The target is the UPF0336 protein SAV_4901 from Streptomyces avermitilis. Its binding site combines a helical surface rich in phenylalanines with neighbouring loop and strand residues, and the binder is a 122-residue nanobody. All structures and binding effects here are computed rather than measured, so they may be mistaken.

Target sequence: MALDQSFVGRSYPPTDPYEVGREKIREFAEAVGDPNPVYTDPEAAKALGYADVIAPPTFVFAITFKAAGQVVQDPQLGLDYSRVVHGDQKFAYTRPVRAGDRLTVTSTIESIKSLAGNDVVDVRGEVHDEAGEHVVTAITKLVARAAEEG

Starting nanobody: QVQLQESGGGLVQPGGSLRLSCAASGFGGGIIIMSWVRQAPGEGREWVSSIIWNAGSTYYADSVKGRFTIARDNVKNTLYLLMDSLKSDDTAVYYCAKVDINPDDLSVSAYWGQGTQVTVSS

The two are predicted to dock like this:
Amino acid sequence: MALDQSFVGRSYPPTDPYEVGREKIREFAEAVGDPNPVYTDPEAAKALGYADVIAPPTFVFAITFKAAGQVVQDPQLGLDYSRVVHGDQKFAYTRPVRAGDRLTVTSTIESIKSLAGNDVVDVRGEVHDEAGEHVVTAITKLVARAAEEG
Amino acid sequence: QVQLQESGGGLVQPGGSLRLSCAASGFGGGIIIMSWVRQAPGEGREWVSSIIWNAGSTYYADSVKGRFTIARDNVKNTLYLLMDSLKSDDTAVYYCAKVDINPDDLSVSAYWGQGTQVTVSS
Repeated sequence: MALDQSFVGRSYPPTDPYEVGREKIREFAEAVGDPNPVYTDPEAAKALGYADVIAPPTFVFAITFKAAGQVVQDPQLGLDYSRVVHGDQKFAYTRPVRAGDRLTVTSTIESIKSLAGNDVVDVRGEVHDEAGEHVVTAITKLVARAAEEG
Repeated sequence: QVQLQESGGGLVQPGGSLRLSCAASGFGGGIIIMSWVRQAPGEGREWVSSIIWNAGSTYYADSVKGRFTIARDNVKNTLYLLMDSLKSDDTAVYYCAKVDINPDDLSVSAYWGQGTQVTVSS
């Protein structure tokens, strides 16, 4: 059953602000194995023109993926989340995420397509800081695999 | 239980190519980022490349950009590093790393393989 196209353009409430801490950035950078001092040493970051340590480019995925969950959990849309996989992820940065950012994500259903019996939902996550400035746009492609018909 | 096993290392001449593999198990439903990290003798670890596992978005260190390609096979649960135009300073033990992030509380779990040796020598 194809998902209802009238959901294209539906926006979800902005997330509660996520406060980006130096320690979470360090934890993440260590976990991905990136010792670049821009992630851990504020003076190294300032030497490159940043106000504080910045996060690795994959860091924001945790926040935007969680926010895309609003779409998956929308009972009116009726996505069968037991069959949902993440199919693609794109980010378009205006600036890096940095320690001290307080980020909100507003998710919008950008498109719904049917492809080879799967529903493909693109979710656009717009990430803004506390001042209302844009940080990054995430496009999260969710693929709901078709149930096997008996 | 997450297990990571690297293979494909070896001795190669400068300008040569290798493909590293990392067989992975223990995939969950959360956020997964996989990385290649290398360590030359007597040196600290150097991040090489990462991929967002589900999405295929790739990231590279400047030192390898244009020469190395990270890829994954979702069916075989295998991470690859395709290395071209190898140089002597690429000599290192190459480790596969897997990061699992719980989307509910953003907790991070990291797992590492045992490493595979790459030696670039004439």

Numbering is sequential along each chain, with no antibody scheme. Initially, CDR1 meets the target's helices, CDR2 reaches its H86–Q89 strand, CDR3 lies along its K24–V32 stretch, and the framework covers its G33 and D34. Each variant is made from the best design so far, the parent.

With A55→S/S57→T, the modelled complex seems far more loosely bound. In the parent's CDR2, A55 rests against target H86, D88 and Q89, while S57 hydrogen-bonds to the Q89 backbone. The variant has no reliable pose. An added hydroxyl or branch may crowd the strand, but neither substitution is isolated.

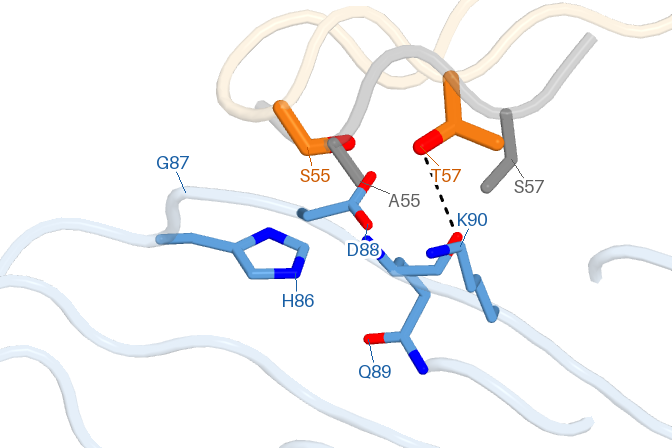
A55→S/S57→T beside target H86 through K90, with old side chains gray, new ones orange and target residues blue. The close-ups each come from a single predicted structure, whose polar contacts are dashed; only those that persist from model to model count as bonds in the text.

The predicted effect of N54→Q on affinity is detrimental. This CDR2 residue touches target H86 both before and after its amide moves out by a methylene, so the contacts don't explain the loss.

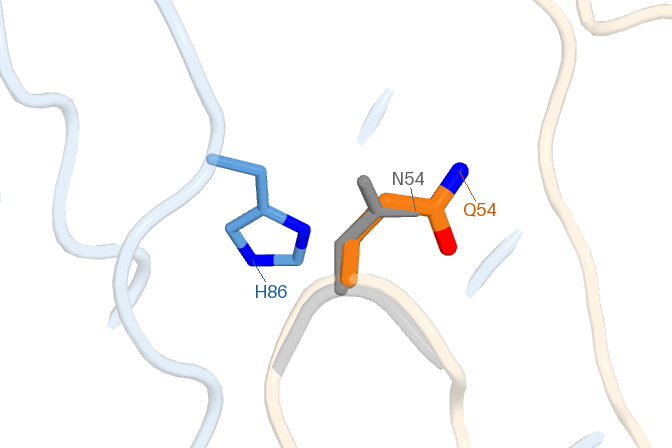
N54→Q beside target H86.

Relative to the parent, P103→D is expected to give a poorer binder. Either residue at this CDR3 position only grazes target K66. Proline restricts the backbone, so its value may lie in shaping the loop.

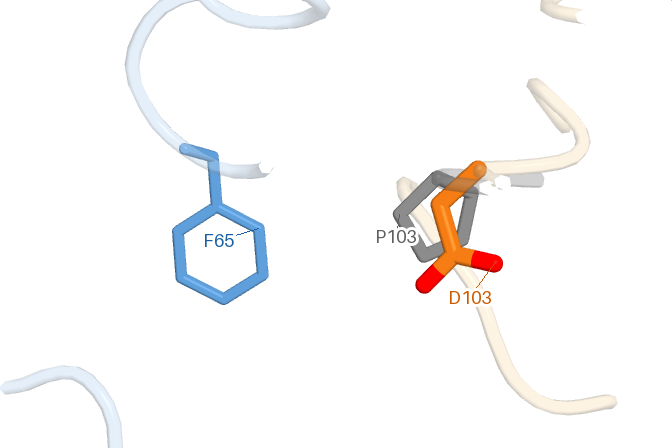
P103→D near target F65.

With S57→L/A110→M, the complex is modelled as more loosely bound. Leucine trades the hydrogen bond to target Q89 for simple packing, and M110 in CDR3 loses alanine's contact with target A31. The pose shifts: binder S35 moves its hydrogen bond from the backbone of target V32 to that of A31, and binder I33 gains contact with both. Framework V37 and W47 lose target G33 and D34, respectively. Extra bulk at either position could be displacing the nanobody.

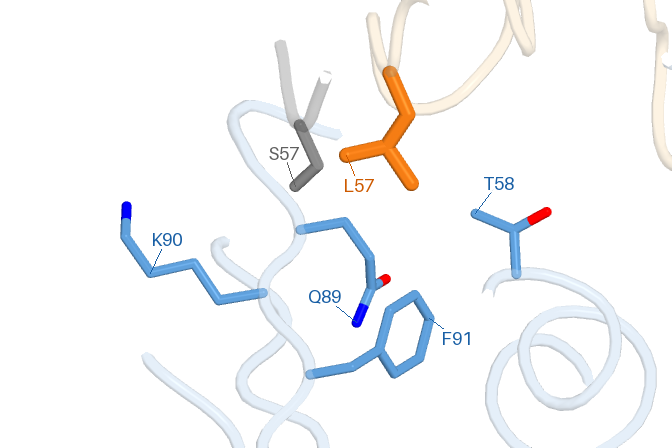
S57→L with target T58, Q89, K90 and F91.

The computed effect of I31→V/P103→D on affinity is strongly detrimental. In the parent, CDR1's I31 sits against a hydrophobic patch of target F61, A62 and F65; the variant cannot be placed with confidence. Since P103→D alone costs less, trimming a carbon from I31 probably adds to the damage.

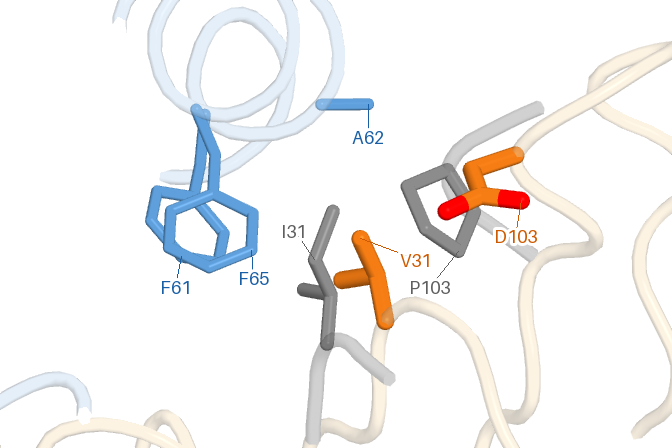
I31→V/P103→D with target F61, A62 and F65.

Compared with the parent, A110→L makes a much poorer predicted binder. Alanine lies against target A31, and with leucine no dependable pose emerges. The likely reading is that there is room for little more than a methyl group, which also fits methionine losing that contact.

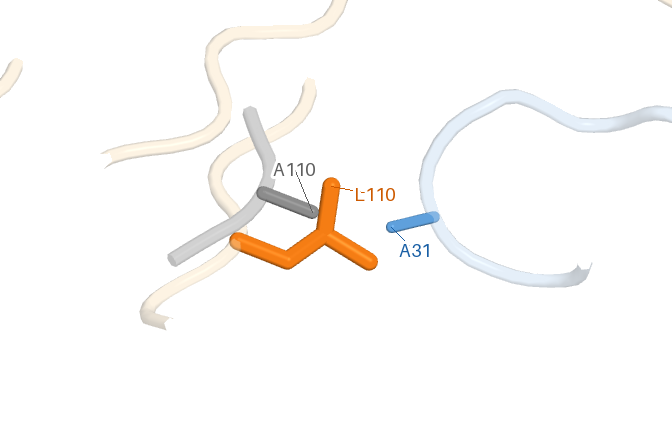
A110→L beside target A31.

With S57→Q, the computed complex looks more loosely bound. Glutamine leans on target Q89 without serine's hydrogen bond to the backbone, and a new contact between binder I52 and target F91 does not compensate. Both the longer side chain and the lost bond may contribute.

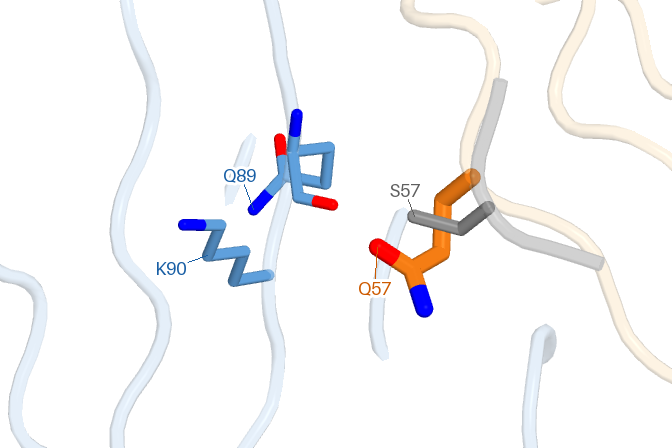
S57→Q with target Q89 and K90.

The expected effect of V108→N on affinity is unfavorable. This CDR3 position goes from packing against target E27 to hydrogen-bonding with it, while binder V99 loses target V32. A polar group must shed water to form such a bond, so the exchange may not repay the lost nonpolar contact.

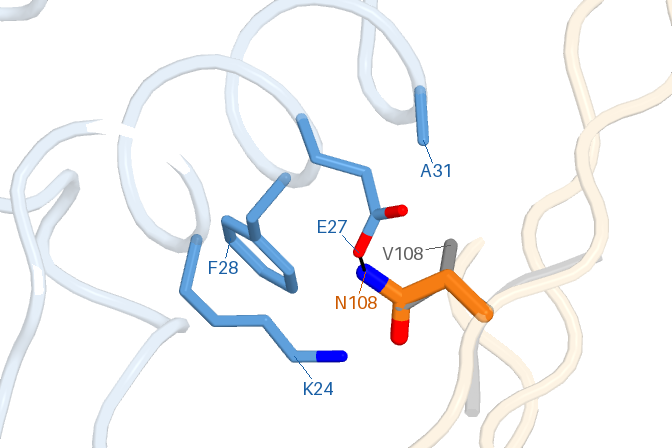
V108→N with target K24, E27, F28 and A31.

Against the parent, N54→Q/S57→A is predicted to bind less well. The original residues touch target H86 and bond to the Q89 backbone, but the variant's pose is too uncertain to read. N54→Q is already unfavorable alone, so this says little about alanine at 57.

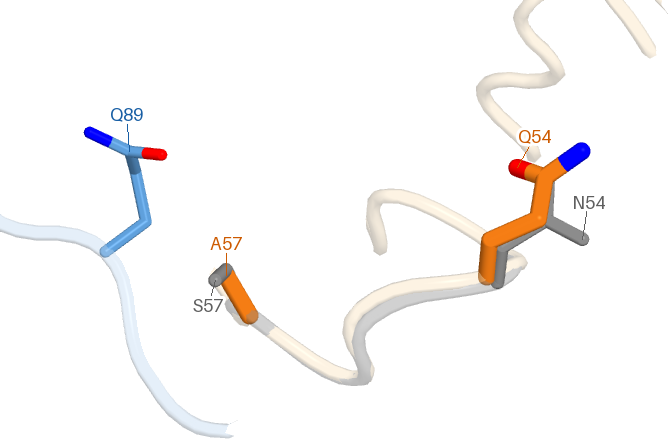
N54→Q/S57→A near target Q89, with the old binder laid onto the new pose.

With V108→L, the modelled complex seems far more tightly bound. Leucine keeps the contact with target E27 and also reaches F28, suggesting that its extra length brings nonpolar surface up to the aromatic ring. Binder V99 again loses target V32, so that loss alone is unlikely to explain the asparagine result. This variant becomes the parent.

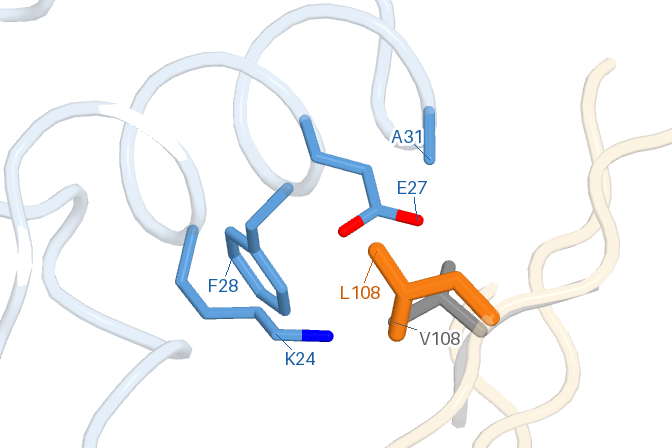
V108→L with target K24, E27, F28 and A31.

The predicted effect of Y59→E/A97→L on affinity is slightly beneficial. In CDR2, position 59 exchanges contact with target T58 for P57. At the base of CDR3, L97 brushes target A31, V32 and G33, where alanine only grazes A31, and framework W112 loses target G33. Both substitutions carry forward, though this comparison cannot separate them.

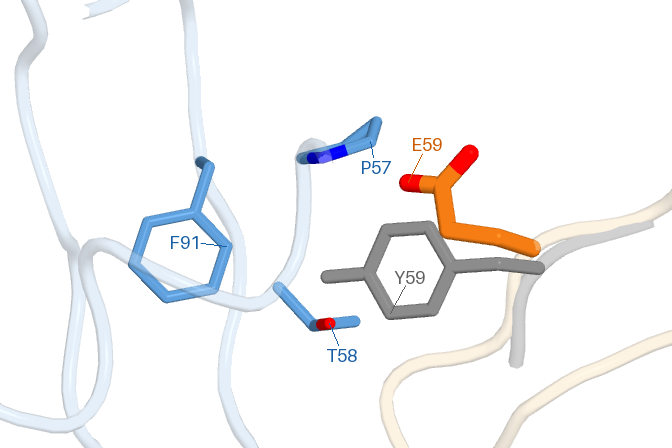
Y59→E with target P57, T58 and F91.

Relative to this parent, E59→Y gives a roughly equivalent predicted binder. Tyrosine touches target T58 as well as P57, to no evident advantage. That points to A97→L as the likelier source of the preceding small gain, perhaps by filling space near the target's loop. The parent keeps E59.

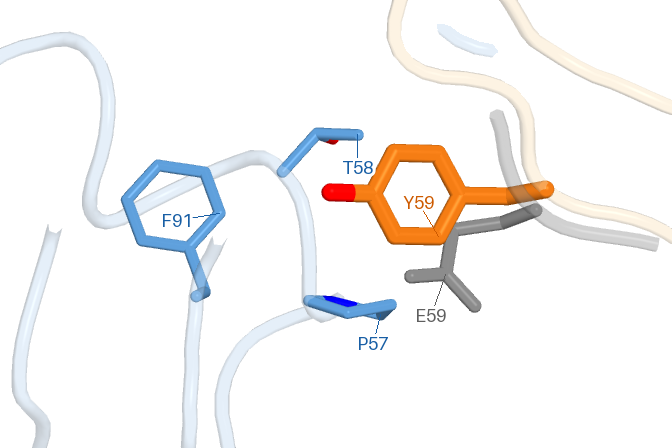
E59→Y with target P57, T58 and F91.

With I52→N/E59→K, the complex is expected to be far more loosely bound. The parent sets CDR2's I52 against target T58 and F61, and E59 against P57; the variant has no trustworthy pose. Putting an amide against a largely nonpolar surface is a plausible cause, but the charge reversal at 59 cannot be excluded.

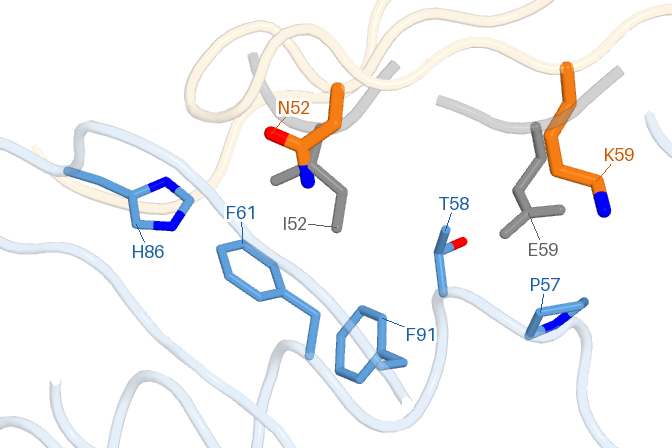
I52→N/E59→K with target P57, T58, F61, H86 and F91.

The modelled effect of L108→F on affinity is detrimental. The ring retains target E27 and F28 and adds K24, while binder L106 gains packing against K24 and loses target A62. Phenylalanine may be large enough to push its neighbour out of place.

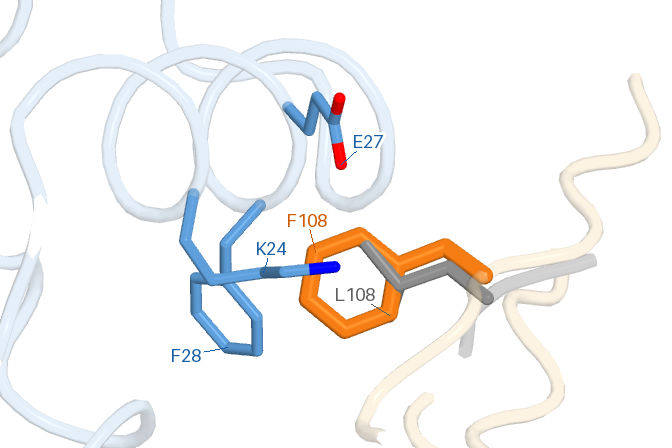
L108→F with target K24, E27 and F28.

Compared with the parent, S57→A/L106→F makes a slightly better predicted binder. In CDR3, F106 keeps leucine's contacts with target Y18 and A62 and its backbone hydrogen bond to K24, and adds packing against K24, F28 and F59. Serine 57 merely rests against target Q89 in this parent, and alanine does likewise. A ring among aromatic neighbours is an attractive explanation, although neither substitution is tested alone. Both are kept.

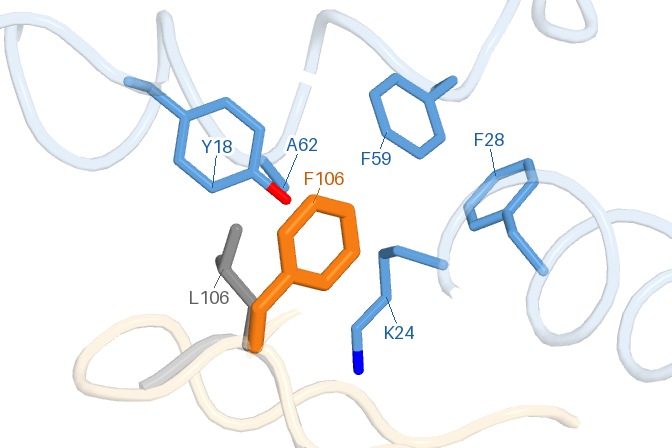
L106→F with target Y18, K24, F28, F59 and A62.

With A55→K/L97→Q, the computed complex seems much more loosely bound. In the parent, A55 fits against target H86 and Q89, and L97 skims A31 through G33. No convincing pose remains. Lysine may be too long for the strand, or glutamine too polar for its surroundings.

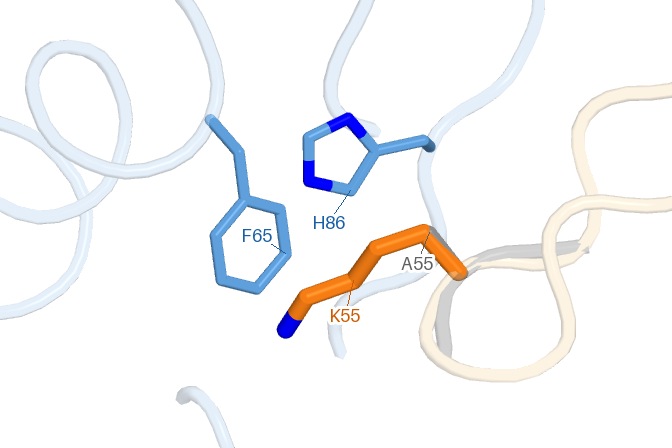
A55→K near target F65 and H86, with the old binder laid onto the new pose.

The best design overall carries S57→A/Y59→E/A97→L/L106→F/V108→L. It has a confidently modelled interface and is predicted to bind far better than the starting nanobody.

Its sequence: QVQLQESGGGLVQPGGSLRLSCAASGFGGGIIIMSWVRQAPGEGREWVSSIIWNAGATEYADSVKGRFTIARDNVKNTLYLLMDSLKSDDTAVYYCLKVDINPDDFSLSAYWGQGTQVTVSS

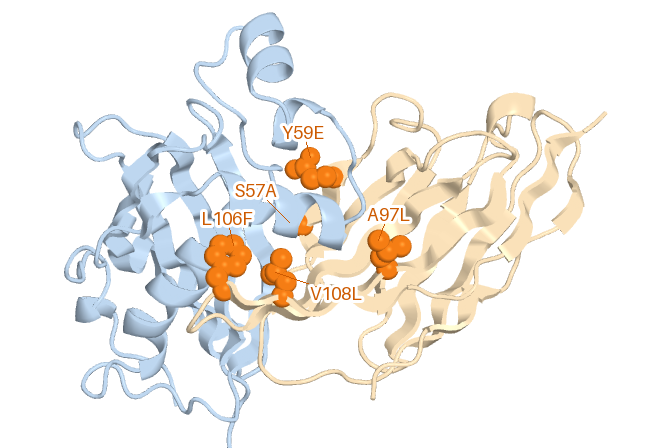
The whole final complex, with the target pale blue, the binder pale orange and side chains that differ from the start as orange spheres.

For this target, the predictions favor hydrophobic side chains of well-matched size around its F28. The clearest preference is leucine at binder position 108, over valine, asparagine or phenylalanine. Binder F106 and L97 have weaker support, from small gains in paired substitutions. Binder I31 and I52 cover the patch around target F61, while S35 bonds to the target's V32 backbone and V37 and W47 cover the adjoining loop.

Elsewhere on the binder, the predictions favor alanine at 55 and 110, a small residue at 57, and keeping N54 and P103, while 59 accepts glutamate or tyrosine. They argue against adding bulk beside the target's Q89 or at binder position 110, and against making the hydrophobic contacts polar, even when that gains a hydrogen bond.